# Antibody Fv designs against a Pseudomonadota nucleotidyltransferase

Target, a nucleotidyltransferase from Pseudomonadota (possibly one domain of it): MANSDRFDIAHTQYKRALDRLHEVVALDESDIIRDSLIQRFEFTYELAWKCMFYWLRDQGEQVPEMQKPILAAAFRCELIDDPKLWEEIKKQRDETSHTYNEANAVSVSAFVRRMALPEFDHFSQKLATL

Starting Fv, with each chain numbered sequentially: VH: QVQLVQSGAEVKKPGASVKVSCKASGYNFTGYRMHWVRQAPGQGLEWMGYISPYTGTTSYHQNFKDRVTMTRDTSISTAYMELSRLRSDDTAVYYCARRFGFRKSRKGGNIWGQGTTVTVSS VL: DIVMSQSPSSLSASVGDRVTITCKSSQSLYSDFFGINFLAWYQQKPGKSPKLLIYWASIRASGVPDRFSGSGSGTDFTLTISSLQPEDFATYYCQQSYSGYTFGQGTKLEIK

Predicted structure:
């Protein structure tokens, strides 16, 4: 199947968001850098599952526009191959949506640098094969 | 056809290193993680780790973390596993495998290389 | 690590028999988030690489005969061969992929 305009737009936005996340991860940690890192993580994650959503709909999958069903369908359709890591990414993203907490922000920042960013890079290459 | 072809058998002395290659064909090499699994004579299967070919990012089982290095060359669609400080109980058949791709497709499903026998003896 | 225990370690059976192999994990392999059990079954013949038979506990891989079936959930899983054929002489492994990648010790199936 050909990819839709919505998928192509989301994919372009994802690549840009991922580049911006790399820029901030390359800098030494500070409270300002950490806040920027978390914001860029949030955007990159949202665009990742939006890419999944549009691609799955282009394939004829009936999936609601909700994060958990989309991630589950992405795994079943082999769009992602480390489902436990994506579950953790979602949990970490959820942590950023609540009342801010410095200890939590430090923890999320460390997770993004060590775990999420490499997975977003892997996913970016997977999207390029579609 | 999707295919993983590994390098030939190796005989090594204790203390040496071995580097096994795994050449992929018939699919987009960078879009799938590559796993390494070994099997000692008369024993079961033992997962060693994986590499993401695009990023070079690895995940190693703790039993191998100090001695294994997984790499790749994307220009020739080849993954490598290097095991250092070999000892006699590293004698095994070493497999590369692509675990992702369970759906029916022209890209194939779960795919294993033919195996590479590594013998470590003094 | 999640420990995977298979039983029996070996068995002998005749062509046409129904064969059952069990696999038990030290913790649940069911993900409520994904709605699947992270359990696979592999077949390995002497001198050959492993071949995937069953994934997600119960789904047959492409090209696998319907005499092979998988069942179970959580910690207890079963591979069944409904009518044993001569080519089914092999060693069978379960594998979890819930947390890391751990294989059972194997079950050697010999055909009389």
């Amino acid at each position: 199947m050909a990819n839709s305009d919505r998928f192509d737009i989301a994919h372009t936005q994802y690549k840009r968001a991922l580049d911006r996340l790399h820029e901030v991860v390359a800098l030494d940690e500070s409270d300002i850098i950490r806040d920027s890192l978390i914001q860029r993580f949030e955007f990159t994650y949202e665009l990742a599952w939006k890419c999944m959503f549009y691609w799955l709909r282009d394939q004829g999958e009936q999936v609601p526009e909700m994060q958990k069903p989309i991630l589950a369908a992405a795994f079943r359709c082999e769009l992602i191959d480390d489902p436990k890591l994506w579950e953790e990414i979602k949990k970490q993203r959820d942590e950023t949506s609540h009342t801010y907490n410095e200890a939590n922000a430090v923890s999320v920042s460390a997770f993004v640098r060590r775990m999420a960013l490499p997975e977003f890079d892997h996913f970016s290459q997977k999207l390029a094969t579609l | 056809q999707v295919q993983l072809v590994q390098s030939g058998a190796e005989v090594k002395k204790p203390g040496a290193s071995v580097k096994v290659s795994c050449k992929a064909s018939g699919y987009n090499f960078t879009g799938y993680r590559m796993h390494w699994v070994r099997q000692a004579p008369g024993q079961g299967l033992e997962w060693m780790g994986y590499i993401s070919p695009y990023t070079g990012t690895t995940s190693y089982h703790q039993n191998f973390k100090d001695r294994v290095t997984m790499t790749r060359d994307t220009s020739i669609s080849t993954a490598y596993m290097e095991l250092s400080r070999l000892r006699s109980d590293d004698t095994a058949v070493y497999y590369c495998a692509r675990r992702f791709g369970f759906r029916k497709s022209r890209k194939g499903g779960n795919i294993w290389g033919q195996g590479t026998t590594v013998t470590v003896s003094s | 690590d999640i420990v995977m225990s298979q039983s029996p370690s070996s068995l002998s059976a005749s062509v046409g028999d129904r064969v059952t192999i069990t696999c038990k994990s030290s913790q649940s392999l069911y993900s409520d988030f994904f709605g699947i059990n992270f359990l696979a079954w592999y077949q390995q013949k002497p001198g050959k690489s492993p071949k995937l038979l069953i994934y997600w506990a119960s789904i047959r891989a492409s090209g696998v005969p319907d005499r092979f079936s998988g069942s179970g959930s959580g910690t207890d899983f079963t591979l069944t061969i409904s009518s044993l054929q001569p080519e089914d002489f092999a060693t069978y492994y379960c594998q979890q992929s819930y947390s890391g990648y751990t294989f059972g010790q194997g079950t050697k199936l010999e055909i009389k």

All structures and binding outcomes described here were predicted by computation rather than measured.

1. The first design changed G to R at position H:101 in CDR-H3 (H: and L: mark the antibody's heavy and light chains, and target residues have no prefix). The glycine had only grazed E78. The replacement was predicted to be harmful, so the starting Fv remained the baseline, the best design so far. No reliable pose emerged. Although arginine could in principle pair with E78, the loop may have needed glycine's small size or flexibility.

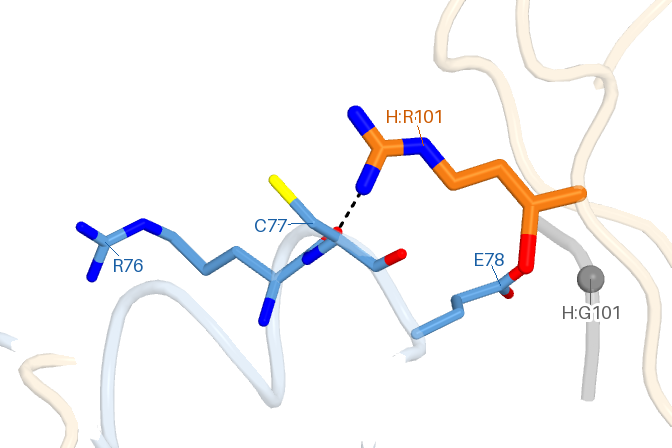
G to R at position H:101 near target R76, C77 and E78, with the old residue in gray, the new one in orange and the target's residues in blue. Throughout, dashed lines are the polar contacts of just the one model drawn; some don't hold up in repeat predictions, and the text doesn't count them.

2. Two replacements came together: T to G at position H:57 in CDR-H2 and F to H at position H:100 in CDR-H3. The threonine had brushed P118, while the phenylalanine had rested against E78, L79, I80 and D81. The pair was a predicted loss and was dropped. The complex could not be modelled with confidence. A smaller, more polar ring at H:100 may have weakened the packing, but its effect could not be separated from that of the glycine.

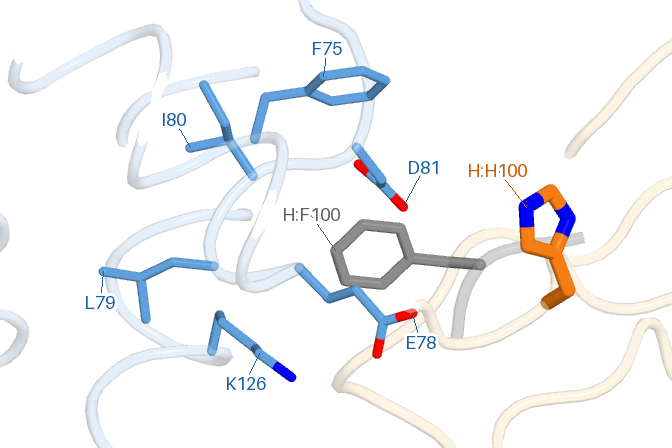
F to H at position H:100, overlaid on the earlier design's pose, with target E78, L79, I80 and D81.

3. In CDR-L1, F to W at position L:34 replaced a ring that had lain against A72, F75 and P83. This was expected to hurt, and the phenylalanine stayed. There was no dependable pose to inspect, but tryptophan's double ring was plausibly too bulky for the space between these residues.

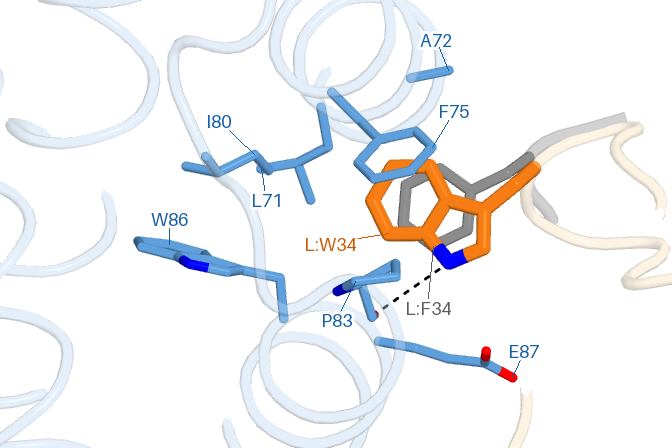
F to W at position L:34, with target A72, F75 and P83.

4. The same phenylalanine, in contact with A72, F75 and P83, was next changed from F to Y at position L:34. The result was a predicted gain and became the baseline. The tyrosine kept the packing against A72 and P83 and added a hydrogen bond to the backbone of P83. Elsewhere, H:R33 gained a backbone hydrogen bond to D81, and H:F102 met F75. The site apparently suited a single ring whose hydroxyl could reach a polar backbone partner.

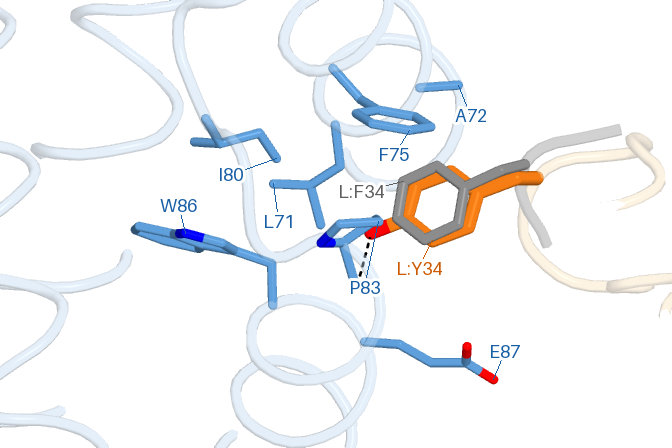
F to Y at position L:34, with target A72, F75 and P83.

5. This design changed S to K at position L:31 in CDR-L1, where the serine had made only glancing contact with E87. It was predicted to be very harmful and was discarded. No trustworthy pose was available to explain why. A nearby glutamate was not enough to favor lysine, perhaps because the loop had no room for a long side chain.

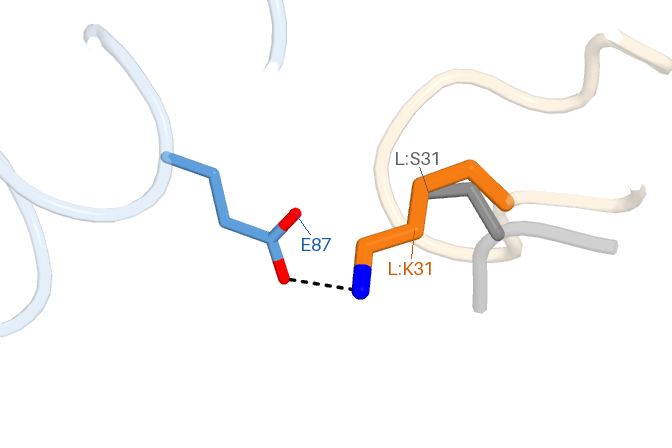
S to K at position L:31 beside target E87.

6. Y to P at position H:32 in CDR-H1 was combined with F to Y at position L:33 in CDR-L1. H:Y32 had hydrogen-bonded to K126, and L:F33 had nestled among K68, L71, E87 and K90. A large predicted loss followed, and neither replacement was kept. The binding pose was uncertain. Proline could not make the tyrosine's hydrogen bond and may have distorted its loop, while the added hydroxyl at L:33 may have fitted poorly. Either could have been responsible.

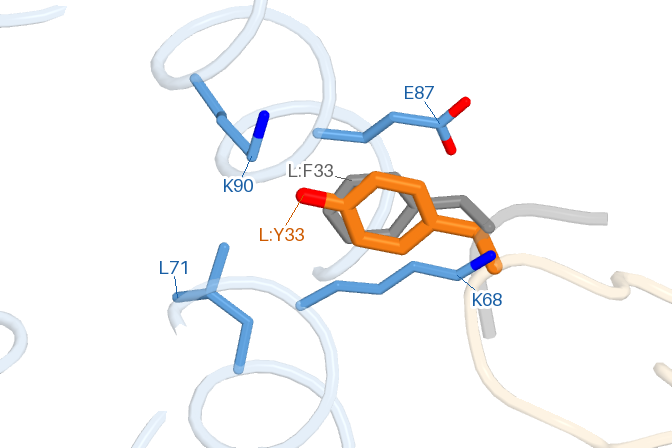
F to Y at position L:33 among target K68, L71, E87 and K90.

7. Four replacements were made at once: Y to R at position H:32, R to K at position H:33, S to T at position L:31 and Y to F at position L:34. H:Y32 had hydrogen-bonded to K126. H:R33 had formed salt bridges with D81 and E119, packed against D81 and H122, and made a backbone hydrogen bond to D81. L:S31 had skimmed E87, and L:Y34 had touched A72 and P83 and bonded to the latter's backbone. The set was expected to hurt badly, leaving the baseline unchanged. It gave no convincing pose. Disturbing several polar contacts together was a likely cause, though no single replacement could be blamed.

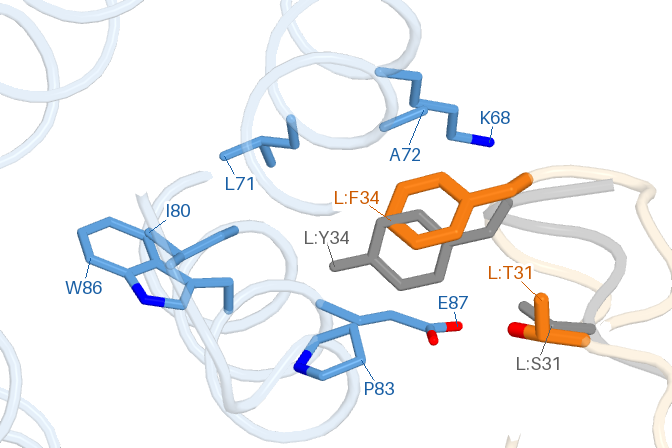
Y to F at position L:34 and S to T at position L:31, with target A72, P83 and E87.

8. F to I at position L:33 exchanged the ring lying against K68, L71, E87 and K90 for a branched aliphatic side chain. The predicted loss was large, and phenylalanine was retained. New contacts could not be assigned reliably. Hydrophobicity alone seemed insufficient here: a flat ring probably covered L71 and the carbon stems of the charged residues better than isoleucine could.

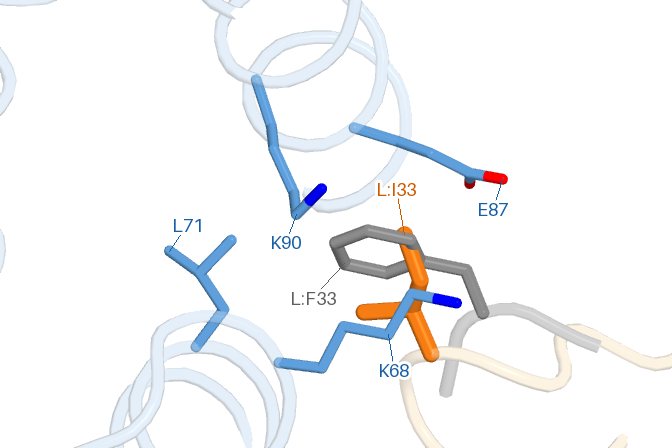
F to I at position L:33 among target K68, L71, E87 and K90.

9. In CDR-H2, Y to N at position H:54 replaced a ring that had leaned on D121 and Q125. The design was predicted to be harmful and was set aside. The asparagine still touched Q125 and hydrogen-bonded to the backbone of D121, but no longer packed against that residue. The new bond apparently did not make up for the lost nonpolar surface.

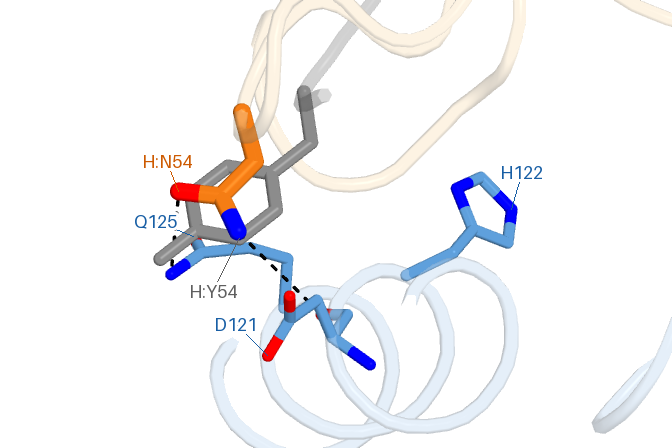
Y to N at position H:54, with target D121, H122 and Q125.

10. Y to L at position L:98 in CDR-L3 altered a residue in marginal contact with K84. This was expected to help and was carried forward. The leucine's contact with K84 was just as marginal, but neighboring L:S99 recovered a hydrogen bond to K84 that had been present in the starting Fv. The benefit may therefore have been indirect, arising from how the loop sat.

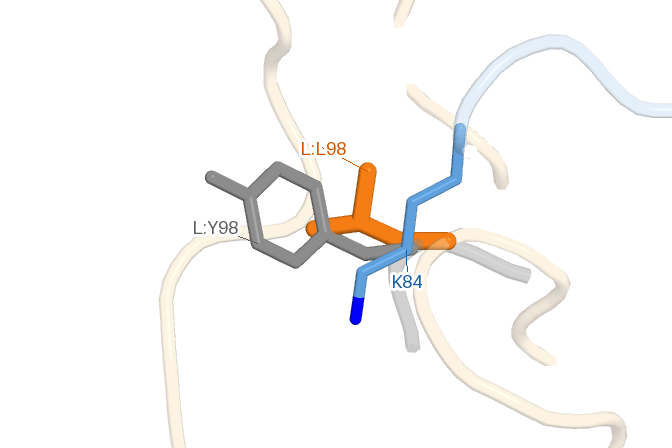
Y to L at position L:98 near target K84.

11. This design paired G to A at position H:31 with Y to F at position H:54. The glycine had lightly touched H122 and K126, and the tyrosine had packed against D121 and Q125. Together they were predicted to be helpful, and both entered the baseline. The alanine extended its light contacts to Q125 and T129, the phenylalanine preserved the ring's packing, and H:R103 picked up packing against E78. A more nonpolar surface facing this target helix may have been favorable, but neither replacement was tested alone.

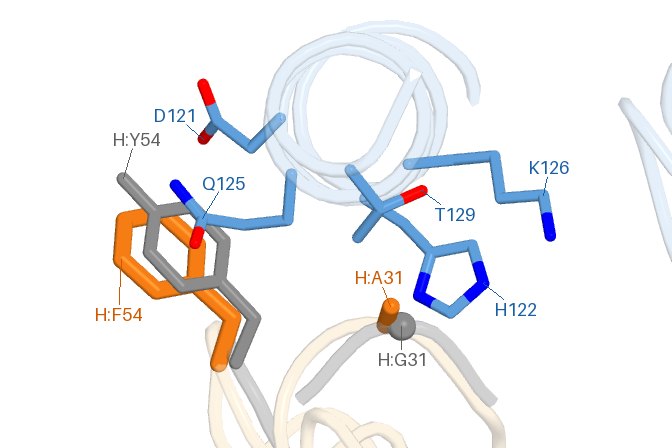
Y to F at position H:54 and G to A at position H:31, with target D121, H122, Q125, K126 and T129.

12. Next came S to L at position H:52 in CDR-H2, where the serine had hydrogen-bonded to H122. It brought a large predicted gain and was adopted. The leucine lay against both P118 and H122. H:R33 added packing and a salt bridge with D82, and H:R99 formed a salt bridge with E78. In exchange, H:T55 lost its packing against P118, and H:G101 and H:F102 lost backbone hydrogen bonds to E78. Leucine probably filled the space over the two target rings better than serine, and may have shifted the heavy chain toward better charge pairing.

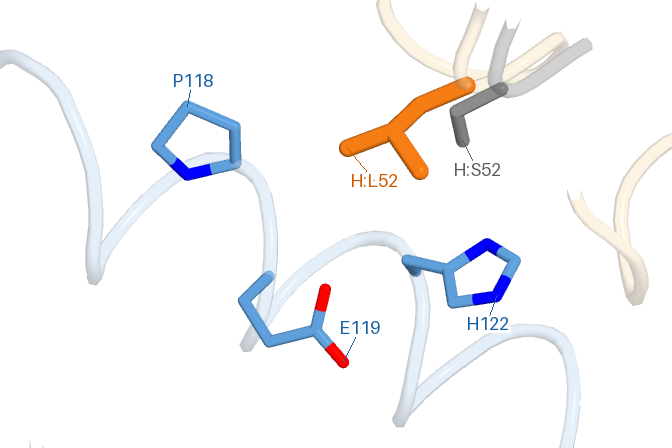
S to L at position H:52, with target P118, E119 and H122.

13. F to V at position H:54 shortened the side chain resting on D121 and Q125. The replacement was predicted to be harmless but offered no clear gain, so the baseline kept phenylalanine. Valine touched D121, H122 and Q125, and H:A31 settled against Q125. Taken with the asparagine result, this suggested that the position needed nonpolar packing more than an aromatic ring.

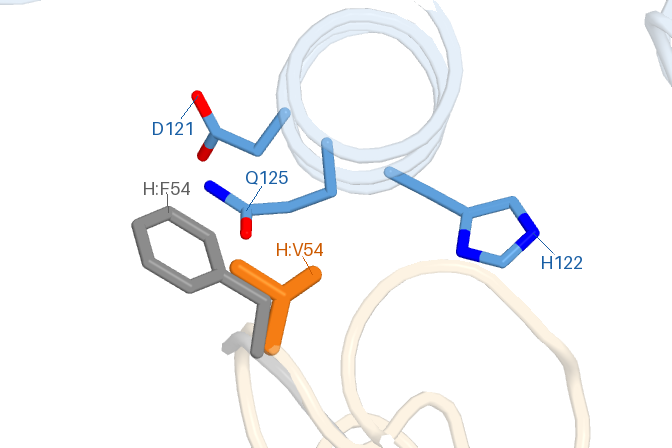
F to V at position H:54, with target D121, H122 and Q125.

14. This design combined N to T at position H:28, I to V at position L:36, N to I at position L:37 and I to R at position L:59. H:N28 had contacted T129 and L:I36 had contacted F75, while the other two had no consistent target partner. The combination was expected to help, and all four were kept. H:T28 stayed against T129, L:V36 packed against R76 instead of F75, and L:I37 and L:R59 still made no lasting contact. Elsewhere, L:D32 gained a salt bridge with K68, H:F102 reached I80, and H:A31 packed against Q125. Small loop adjustments may have produced the gain, but the contacts did not reveal which replacement mattered.

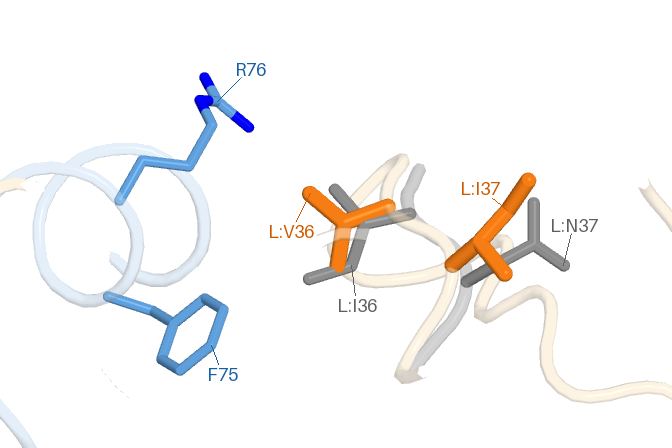
I to V at position L:36 and N to I at position L:37, with target F75 and R76.

Design 14 was the best overall, a large predicted gain over the starting Fv, and its interface was modelled with confidence. It carried H:T28, H:A31, H:L52, H:F54, L:Y34, L:V36, L:I37, L:R59 and L:L98.

Final Fv: VH: QVQLVQSGAEVKKPGASVKVSCKASGYTFTAYRMHWVRQAPGQGLEWMGYILPFTGTTSYHQNFKDRVTMTRDTSISTAYMELSRLRSDDTAVYYCARRFGFRKSRKGGNIWGQGTTVTVSS VL: DIVMSQSPSSLSASVGDRVTITCKSSQSLYSDFYGVIFLAWYQQKPGKSPKLLIYWASRRASGVPDRFSGSGSGTDFTLTISSLQPEDFATYYCQQSLSGYTFGQGTKLEIK

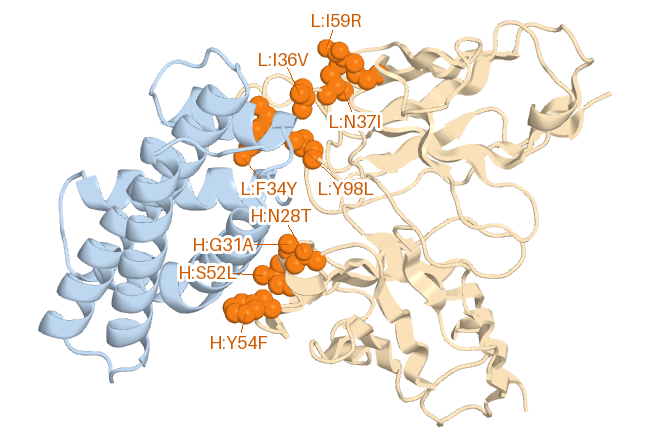
The whole final complex, with the target in pale blue, the Fv in pale orange and the side chains that differ from the start as orange spheres.

Against this target, the predictions favored light-chain aromatics over the helical surface around L71, F75 and P83. Phenylalanine suited L:33, and tyrosine suited L:34, where it bonded to the P83 backbone. L:F38 and L:W56 also covered F75, with polar support from L:D32 at K68 and L:S99 at K84. Leucine was preferred to tyrosine at L:98.

On the heavy chain, they favored nonpolar side chains facing the helix from P118 to Q125, above all leucine at H:52, with either phenylalanine or valine at H:54. Arginines matched the acidic residues: H:R33 paired with D81, D82 and E119, and H:R99 and H:R103 with E78. Beside them, H:F102 lay across F75, E78, I80 and D81.

The predictions disfavored long, positively charged replacements for the small H:G101 and L:S31, as well as tryptophan at L:34, isoleucine at L:33 and asparagine at H:54. Designs that replaced H:Y32, H:R33, H:T57 or H:F100 were also predicted losses, although those positions were only changed in combinations.